Researcher: The target is preprotein translocase subunit SecA from Rummeliibacillus, possibly a single domain of it: MYTVHFLDGKDIVLSQLLRQLPKVGDDLRIKGRKGKVLEIIYNNEKSVNVNVHFEEKKKAPVVAVQFGKKKK

The starting antibody Fv, numbered sequentially along each chain, is: VH: QVQLVQSGAEVKKPGASVKVSCKASGYTFTDSSINWMRQAPGQGLEWMGWIHALVKITTYADKFQGRVTFTLDTSISTAYMELSRLRSDDTAVYYCARIERIITLSGYELDIWGQGTLVTVSS VL: DVVMTQSPLSLPVTLGQPASISCRSSQSLVSFDGKSRLHWYLQKPGQSPQLLIYLASNRASGVPDRFSGSGSGTDFTLKISRVEAEDVGVYYCMQRLLLKLTFGQGTKLEIK

Folding the sequences together gives this model.
Amino acid sequence: MYTVHFLDGKDIVLSQLLRQLPKVGDDLRIKGRKGKVLEIIYNNEKSVNVNVHFEEKKKAPVVAVQFGKKKK
Amino acid sequence: QVQLVQSGAEVKKPGASVKVSCKASGYTFTDSSINWMRQAPGQGLEWMGWIHALVKITTYADKFQGRVTFTLDTSISTAYMELSRLRSDDTAVYYCARIERIITLSGYELDIWGQGTLVTVSS
Amino acid sequence: DVVMTQSPLSLPVTLGQPASISCRSSQSLVSFDGKSRLHWYLQKPGQSPQLLIYLASNRASGVPDRFSGSGSGTDFTLKISRVEAEDVGVYYCMQRLLLKLTFGQGTKLEIK
């Protein structure tokens, strides 16, 4: 069993106890965001940090003012 | 033996582009990220960014965002750095160096460096 | 961004005497494993940088035991117990806490 911390930069986005480690290059989805495993860093024999590259969201068509209107 | 071998020196005019190559041997190229650094004459080391040799994802230092592009040719274990819109203050020695994508007990980072490529930008 | 600050920037030393180089980061370099992601490199005249110390205190393969690293968090020190002529060059600390790297400004060690 491994304690696995999935990272987005400085932030832990998910921590799980897993029987198998992810592999570099694996595709994954965490909280609706697609990502790809970049690095696996061992903290010890049973604990790893996994740096993930998350995809940017698909752009919606640019529409005049709505709830999520563009930030200045 | 593990090594990174870079392309030869270049002389460029302001406004041109330069493409420096970095060929890996002695290890599995896709097991690493290739980092690019530069060093202006008499100055310190400056990180430019890296490219992941397996997944081909890049990270650029903010200073170079928009002017630098990293690419790969995995069939010949080679990374490339292209810097555009050259200025005289881009005159530097450019280095490549590796970081392994699985950081185990050894913990080595930037353990193997290329020999450096002098790029001179002058009018 | 993490800023790395070295001192001194110039270090003239008498052969056989000790030398000490300080490196300070703008934020903690301690990873979740408790290790500080701080490394030291030497660039001898006319050469590419070479790894000396990794993870603050571990000597890389082939590095003489007169080199030692210490410190944790934000304050780090590289020491040379007895400087030899071959130690001349520029010393850099480098942080890699996350995916971006930062070098210190460099410390030029010279024999006086």
């Amino acid at each position: 069993m491994y304690t696995v911390h999935f990272l987005d930069g400085k932030d832990i986005v998910l921590s799980q106890l897993l029987r198998q480690l992810p592999k570099v290059g694996d595709d994954l989805r965490i909280k609706g965001r697609k990502g790809k495993v970049l690095e696996i860093i061992y903290n010890n024999e049973k604990s790893v940090n996994v740096n993930v590259h998350f995809e940017e969201k698909k752009k919606a068509p640019v529409v005049a003012v709505q709830f999520g209107k563009k930030k200045k | 033996q593990v090594q990174l071998v870079q392309s030869g020196a270049e002389v460029k005019k302001p406004g041109a582009s330069v493409k420096v190559s970095c060929k890996a041997s002695g290890y599995t190229f896709t097991d690493s990220s290739i980092n690019w650094m530069r060093q202006a004459p008499g100055q310190g080391l400056e990180w430019m960014g890296w490219i992941h040799a397996l997944v081909k994802i890049t990270t650029y230092a903010d200073k170079f965002q928009g002017r630098v592009t990293f690419t790969l040719d995995t069939s010949i274990s080679t990374a490339y750095m292209e810097l555009s819109r050259l200025r005289s203050d881009d005159t530097a020695v450019y280095y490549c160096a590796r970081i392994e994508r699985i950081i185990t007990l050894s913990g080595y980072e930037l353990d193997i460096w290329g020999q450096g490529t002098l790029v001179t930008v002058s009018s | 961004d993490v800023v790395m600050t070295q001192s001194p920037l110039s270090l003239p030393v008498t052969l056989g005497q000790p030398a000490s180089i300080s490196c300070r980061s703008s934020q903690s370099l301690v990873s979740f494993d408790g290790k500080s992601r701080l490394h030291w490199y030497l660039q001898k005249p006319g050469q590419s940088p070479q790894l000396l110390i990794y993870l603050a205190s571990n000597r890389a393969s082939g590095v003489p035991d007169r080199f030692s690293g210490s410190g944790s968090g934000t304050d780090f020190t590289l020491k040379i117990s007895r400087v030899e002529a071959e130690d001349v060059g520029v010393y850099y600390c480098m942080q890699r806490l996350l995916l971006k790297l930062t070098f210190g400004q460099g410390t030029k060690l010279e024999i006086k």

Modeller: All structures and changes in binding here are computed predictions, not laboratory measurements.

Researcher: Does light-chain R96Q, in CDR-L3, improve recognition of the target?

Modeller: No, predicted recognition worsens sharply. Light-chain Arg96 forms a salt bridge with target Glu39, whereas the glutamine variant cannot be placed on the target with confidence. Glutamine is shorter and neutral, so losing the charge pair is the likely cause.

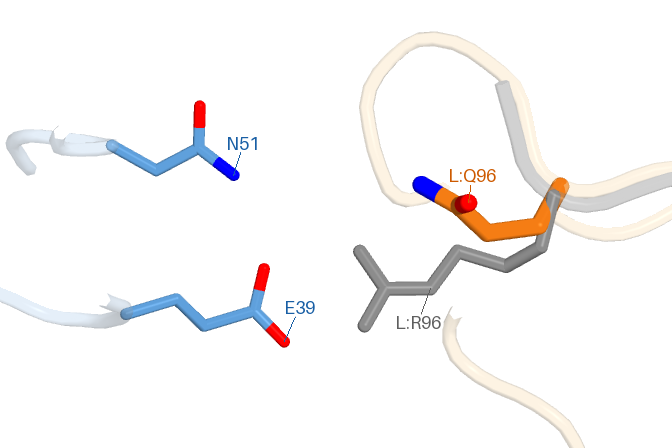
Light-chain R96Q is laid onto the earlier design's pose, with the old side chain gray, the new one orange, and target Glu39 and Asn51 blue. Only one of the repeated predictions is pictured each time, with dashes for its possible hydrogen bonds; only those that persist from model to model count as bonds in the text.

Researcher: Does the light-chain R96H variant lose affinity for the target?

Modeller: Yes, much of the predicted affinity is lost, and again no reliable binding arrangement emerges. Histidine is mostly uncharged at neutral pH and lacks arginine's reach. Both substitutions suggest that target Glu39 needs a long, positive partner here.

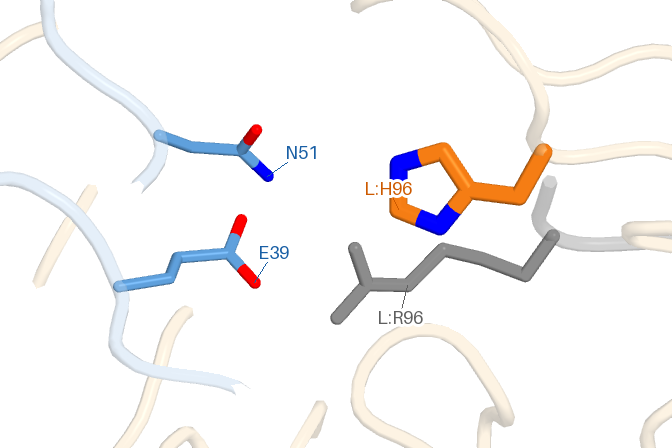
Light-chain R96H is shown with target Glu39 and Asn51.

Researcher: Does the heavy-chain I57R variant, altered in CDR-H2, hold on more tightly?

Modeller: Seemingly not; its modelled grip loosens. Heavy-chain Ile57 rests against target His53. A long, charged side chain may suit that spot less well than a hydrophobic one, but the variant's placement is too uncertain to say what arginine touches.

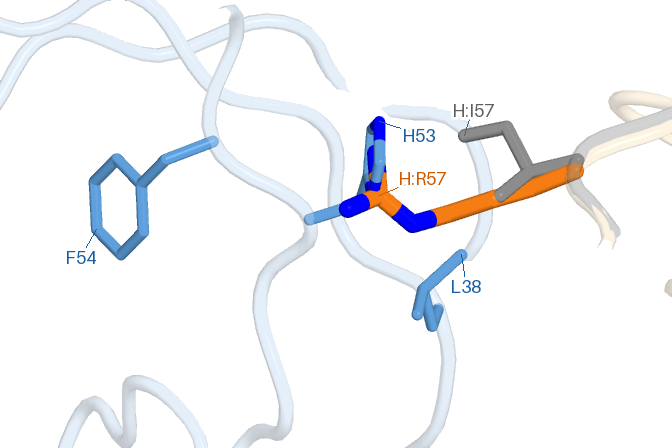
Heavy-chain I57R is laid onto the earlier design's pose beside target Leu38, His53 and Phe54.

Researcher: Is light-chain L98T, in CDR-L3, likely to make the binder stickier?

Modeller: Yes, it is predicted to be much stickier, and this variant replaces the starting design as the incumbent. Leucine and threonine both lie against Gly9 and Lys10 in a target loop, so the contacts do not explain the gain. Possibly a smaller, polar side chain is more comfortable beside that loop.

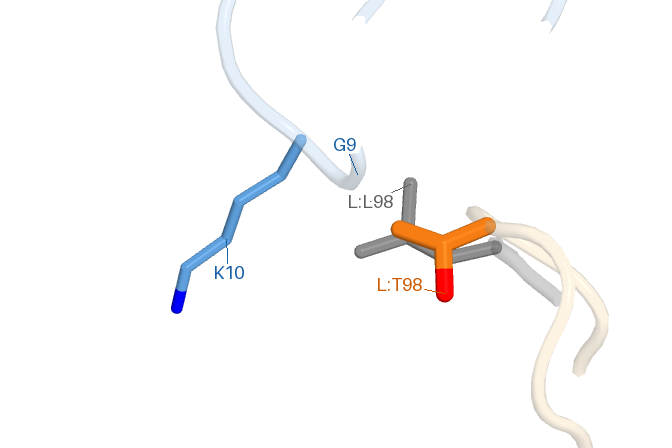
Light-chain L98T is shown with target Gly9 and Lys10.

Researcher: Does heavy-chain E100Y, in CDR-H3, confer improved recognition?

Modeller: No, computed recognition is far worse. Heavy-chain Glu100 only grazes target Glu39, and tyrosine finds no lasting contact. Nearby, heavy-chain Arg101 loses its contact with target Val24 and its backbone hydrogen bond to target Ile40, while heavy-chain Ile103 comes away from target Glu39. Position 100 may therefore help shape the loop for its neighbours.

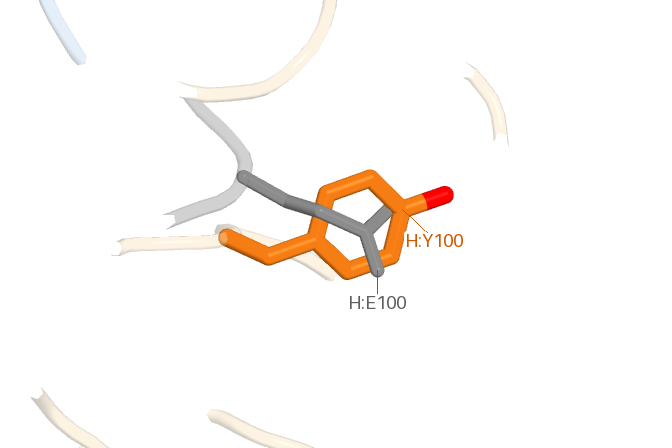
Heavy-chain E100Y is shown with no target residue close enough to be drawn.

Researcher: Does the heavy-chain V55F variant, altered in CDR-H2, lose affinity?

Modeller: Yes, predicted affinity falls steeply. Valine sits against target Lys36, and phenylalanine additionally reaches target Val24 and Gly25. Light-chain Ser31 gains a hydrogen bond to target Asn49, but heavy-chain Leu54 loses its hold on target Val24. The ring seems to displace a useful neighbour, so touching more of the target need not mean fitting it better.

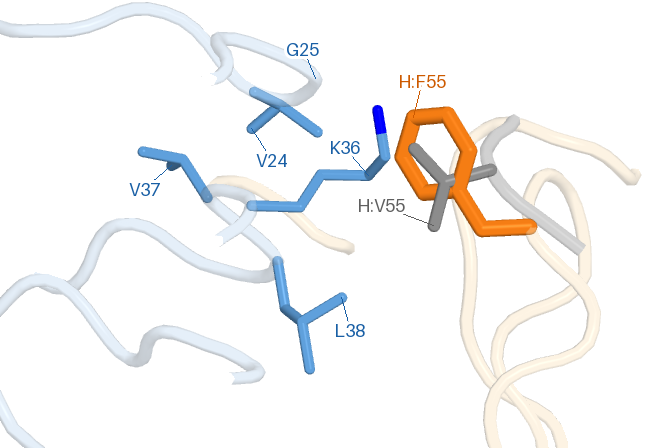
Heavy-chain V55F is shown with target Val24, Gly25, Lys36, Val37 and Leu38.

Researcher: Does the variant with heavy-chain I99H, in CDR-H3, hold the target more tightly?

Modeller: Seemingly not; its predicted grip loosens greatly. Isoleucine just brushes target Glu39, while histidine hydrogen-bonds to it, and heavy-chain Ile103 loses its contact with that glutamate. The new bond may not repay the disturbance to the loop's hydrophobic packing.

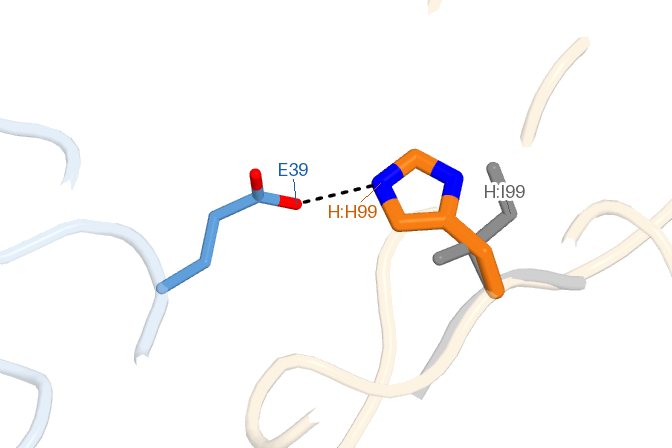
Heavy-chain I99H is shown with target Glu39.

Researcher: Is heavy-chain L105P, further along CDR-H3, likely to make the binder stickier?

Modeller: No, predicted binding is about unchanged, and the incumbent keeps its leucine. That side chain spans target Tyr42, Asn43 and Asn44, whereas proline meets only Tyr42. Its contacts with the asparagines therefore appear to contribute little.

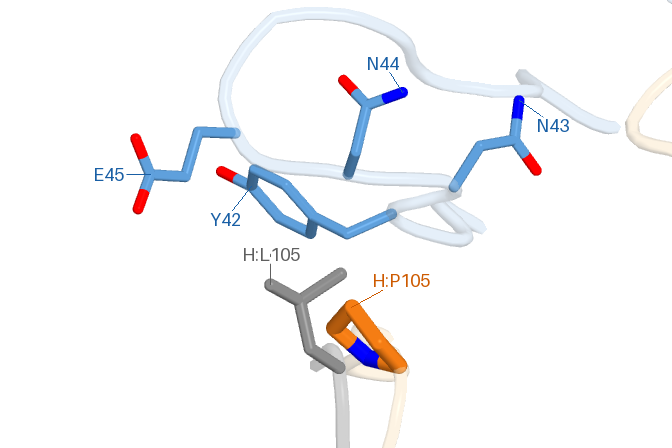
Heavy-chain L105P is shown with target Tyr42, Asn43, Asn44 and Glu45.

Researcher: Does heavy-chain R101Y, in the same loop, improve recognition?

Modeller: Yes, predicted recognition improves, and the substitution joins light-chain L98T in the incumbent. Tyrosine preserves arginine's contact with target Val24 and the backbone hydrogen bond to target Ile40. It also leans on target Glu39, which heavy-chain Ile103 releases. A less polar side chain plausibly suits the hydrophobic valine better than arginine does.

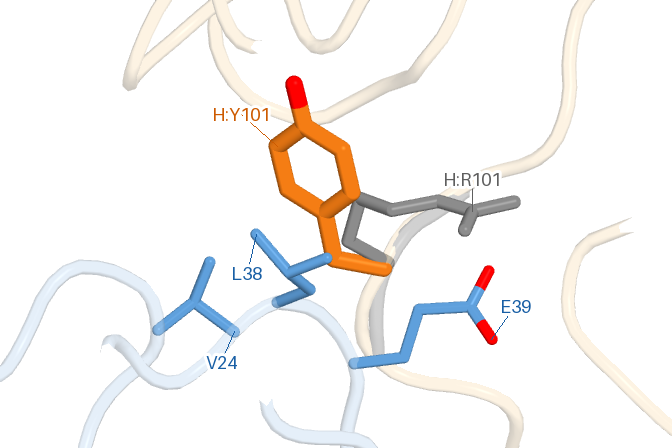
Heavy-chain R101Y is shown with target Val24, Leu38 and Glu39.

Researcher: Does the variant combining heavy-chain I102L and I103L lose affinity?

Modeller: Yes, a large loss is predicted, with no dependable bound structure. In the incumbent, heavy-chain Ile102 lies against target Tyr42, while heavy-chain Ile103 covers target Ile41 and pairs its backbone with target Ile40 and Tyr42. Isoleucine's beta branch favors an extended backbone, so leucine may weaken this strand-like pairing. Neither substitution can be blamed individually.

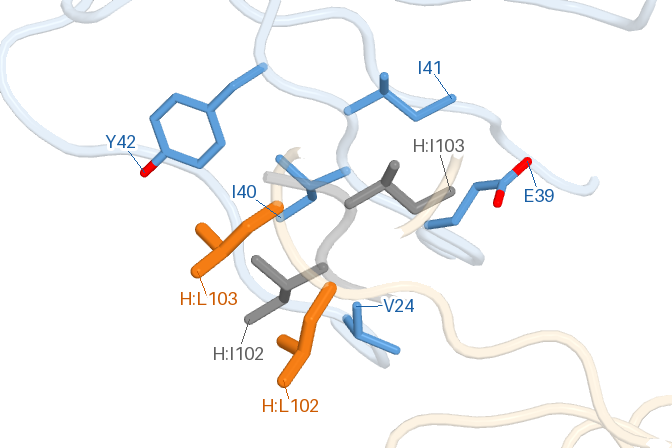
Heavy-chain I102L and I103L are shown with target Val24, Glu39, Ile40, Ile41 and Tyr42.

Researcher: Does the variant with heavy-chain I57M and light-chain L99H hold on more tightly?

Modeller: Seemingly not; its computed grip loosens. Methionine keeps isoleucine's contact with target His53 and adds target Leu38. In CDR-L3, however, light-chain Leu99 nestles against target Glu39 and Asn51, and histidine makes no consistent contact. That loss could explain the result, although the paired substitutions leave the cause open.

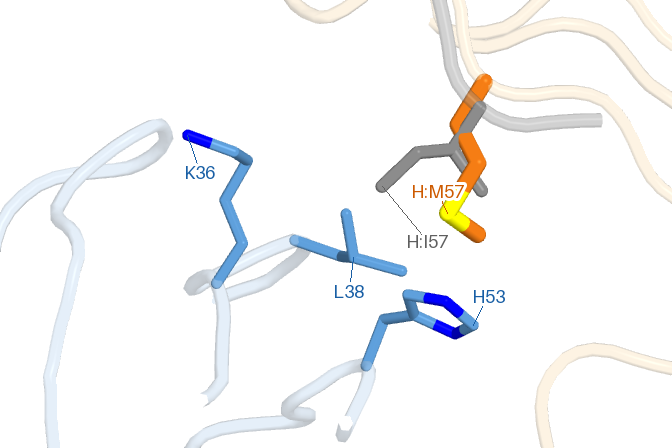
Heavy-chain I57M is shown with target Lys36, Leu38 and His53.

Researcher: Is heavy-chain H52N, in CDR-H2, likely to make the binder stickier?

Modeller: No, it is expected to be far less sticky. Heavy-chain His52 both presses against target Leu38 and hydrogen-bonds to its backbone. Asparagine hardly reaches that residue. Although it can form hydrogen bonds, it is probably too small to do histidine's job here.

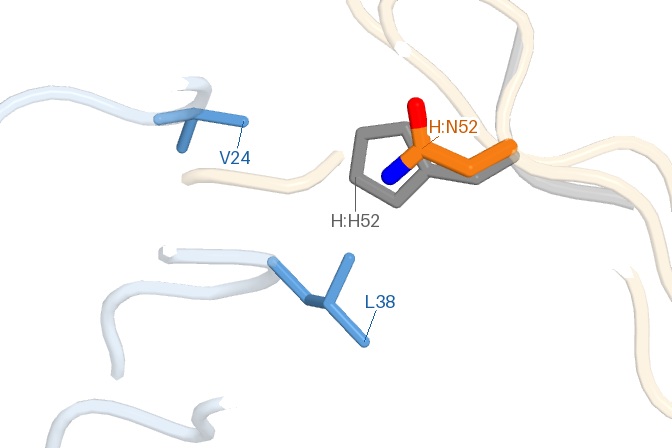
Heavy-chain H52N is shown with target Val24 and Leu38.

Researcher: Do heavy-chain Y101L and light-chain F32I together improve recognition?

Modeller: Yes, modelled recognition improves, and both enter the incumbent. Heavy-chain Leu101 retains the contact with target Val24 and the backbone bond to target Ile40, while the contact with target Glu39 returns to heavy-chain Ile103. In CDR-L1, light-chain Phe32 touches target Leu7 and Ile12, whereas isoleucine touches target His5 and Ile12. Smaller aliphatic side chains may fit these patches better, but either substitution could account for the gain.

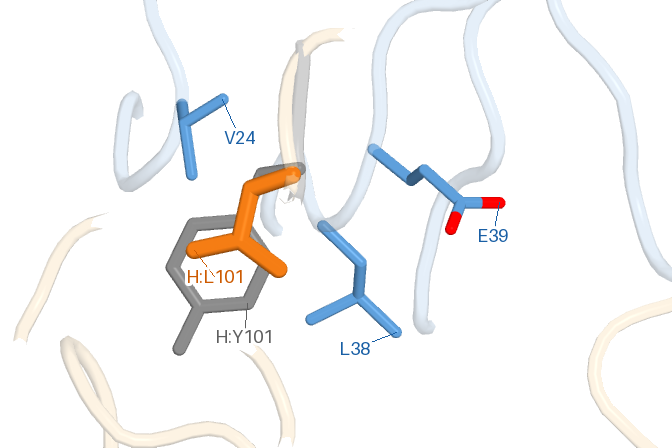
Heavy-chain Y101L is shown with target Val24, Leu38 and Glu39.

Researcher: Does the heavy-chain I103Y variant lose affinity?

Modeller: Yes, predicted affinity drops heavily. Tyrosine keeps the backbone bond to target Ile40 but gives up the one to target Tyr42, along with isoleucine's packing against target Glu39 and Ile41. Heavy-chain Ile102 also parts from target Tyr42, and light-chain Leu99 from target Glu39, although heavy-chain Leu101 now reaches that glutamate. The bulky ring probably pries the loop off the strand.

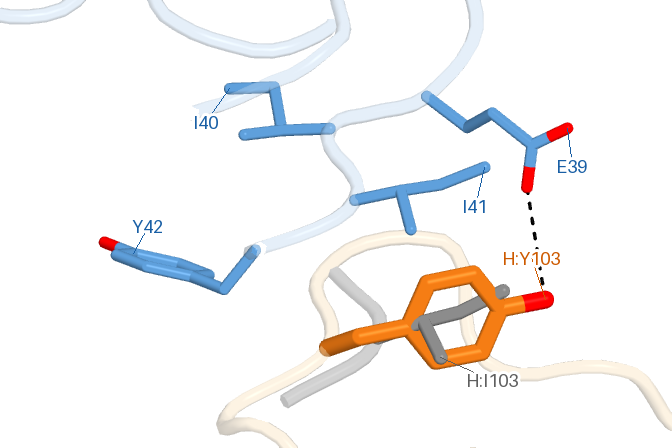
Heavy-chain I103Y is shown with target Glu39, Ile40, Ile41 and Tyr42.

Researcher: Does the heavy-chain H52L variant hold on more tightly?

Modeller: Seemingly not; its predicted grip is much looser. Leucine still touches target Leu38 but cannot supply histidine's hydrogen bond, and heavy-chain Glu109 ends up near target Glu39, where the like charges may repel. Taken with the asparagine variant, this suggests that the position needs both bulk and a well-placed hydrogen bond.

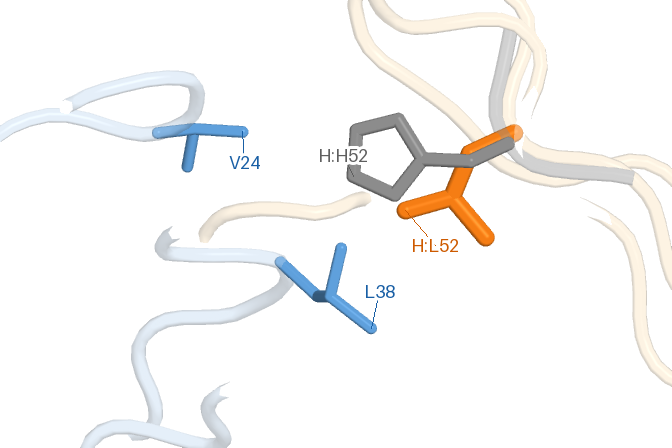
Heavy-chain H52L is shown with target Val24 and Leu38.

Researcher: Which design is best overall?

Modeller: The incumbent carrying light-chain L98T and F32I, with leucine replacing the original heavy-chain Arg101. It is predicted to bind far better than the start, with a confidently modelled interface. Its sequence is: VH: QVQLVQSGAEVKKPGASVKVSCKASGYTFTDSSINWMRQAPGQGLEWMGWIHALVKITTYADKFQGRVTFTLDTSISTAYMELSRLRSDDTAVYYCARIELIITLSGYELDIWGQGTLVTVSS VL: DVVMTQSPLSLPVTLGQPASISCRSSQSLVSIDGKSRLHWYLQKPGQSPQLLIYLASNRASGVPDRFSGSGSGTDFTLKISRVEAEDVGVYYCMQRLTLKLTFGQGTKLEIK

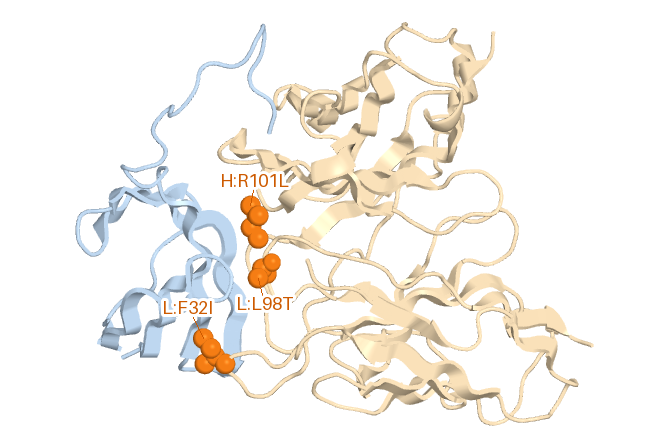
The whole final complex shows the target in pale blue and the binder in pale orange, with side chains that differ from the start as orange spheres.

Researcher: What does this target want from a binder?

Modeller: The predictions favor a CDR-H3 that pairs its backbone with target Ile40 and Tyr42, with isoleucines at heavy-chain 102 and 103 and an uncharged, hydrophobic residue at heavy-chain 101 against target Val24. They also favor specific polar anchors: light-chain Arg96 for target Glu39, and heavy-chain His52 for the backbone of target Leu38.

Around that core, they prefer modest side chains: threonine at light-chain 98, valine at heavy-chain 55 and isoleucine at heavy-chain 57. Light-chain Ile32 and Leu99 are less certain preferences, since neither is changed alone, and heavy-chain 105 tolerates proline. The predictions argue against bulky rings at heavy-chain 55, 100 and 103, arginine at heavy-chain 57 and histidine at heavy-chain 99. Even residues that scarcely meet the target deserve care, because they may position those that do.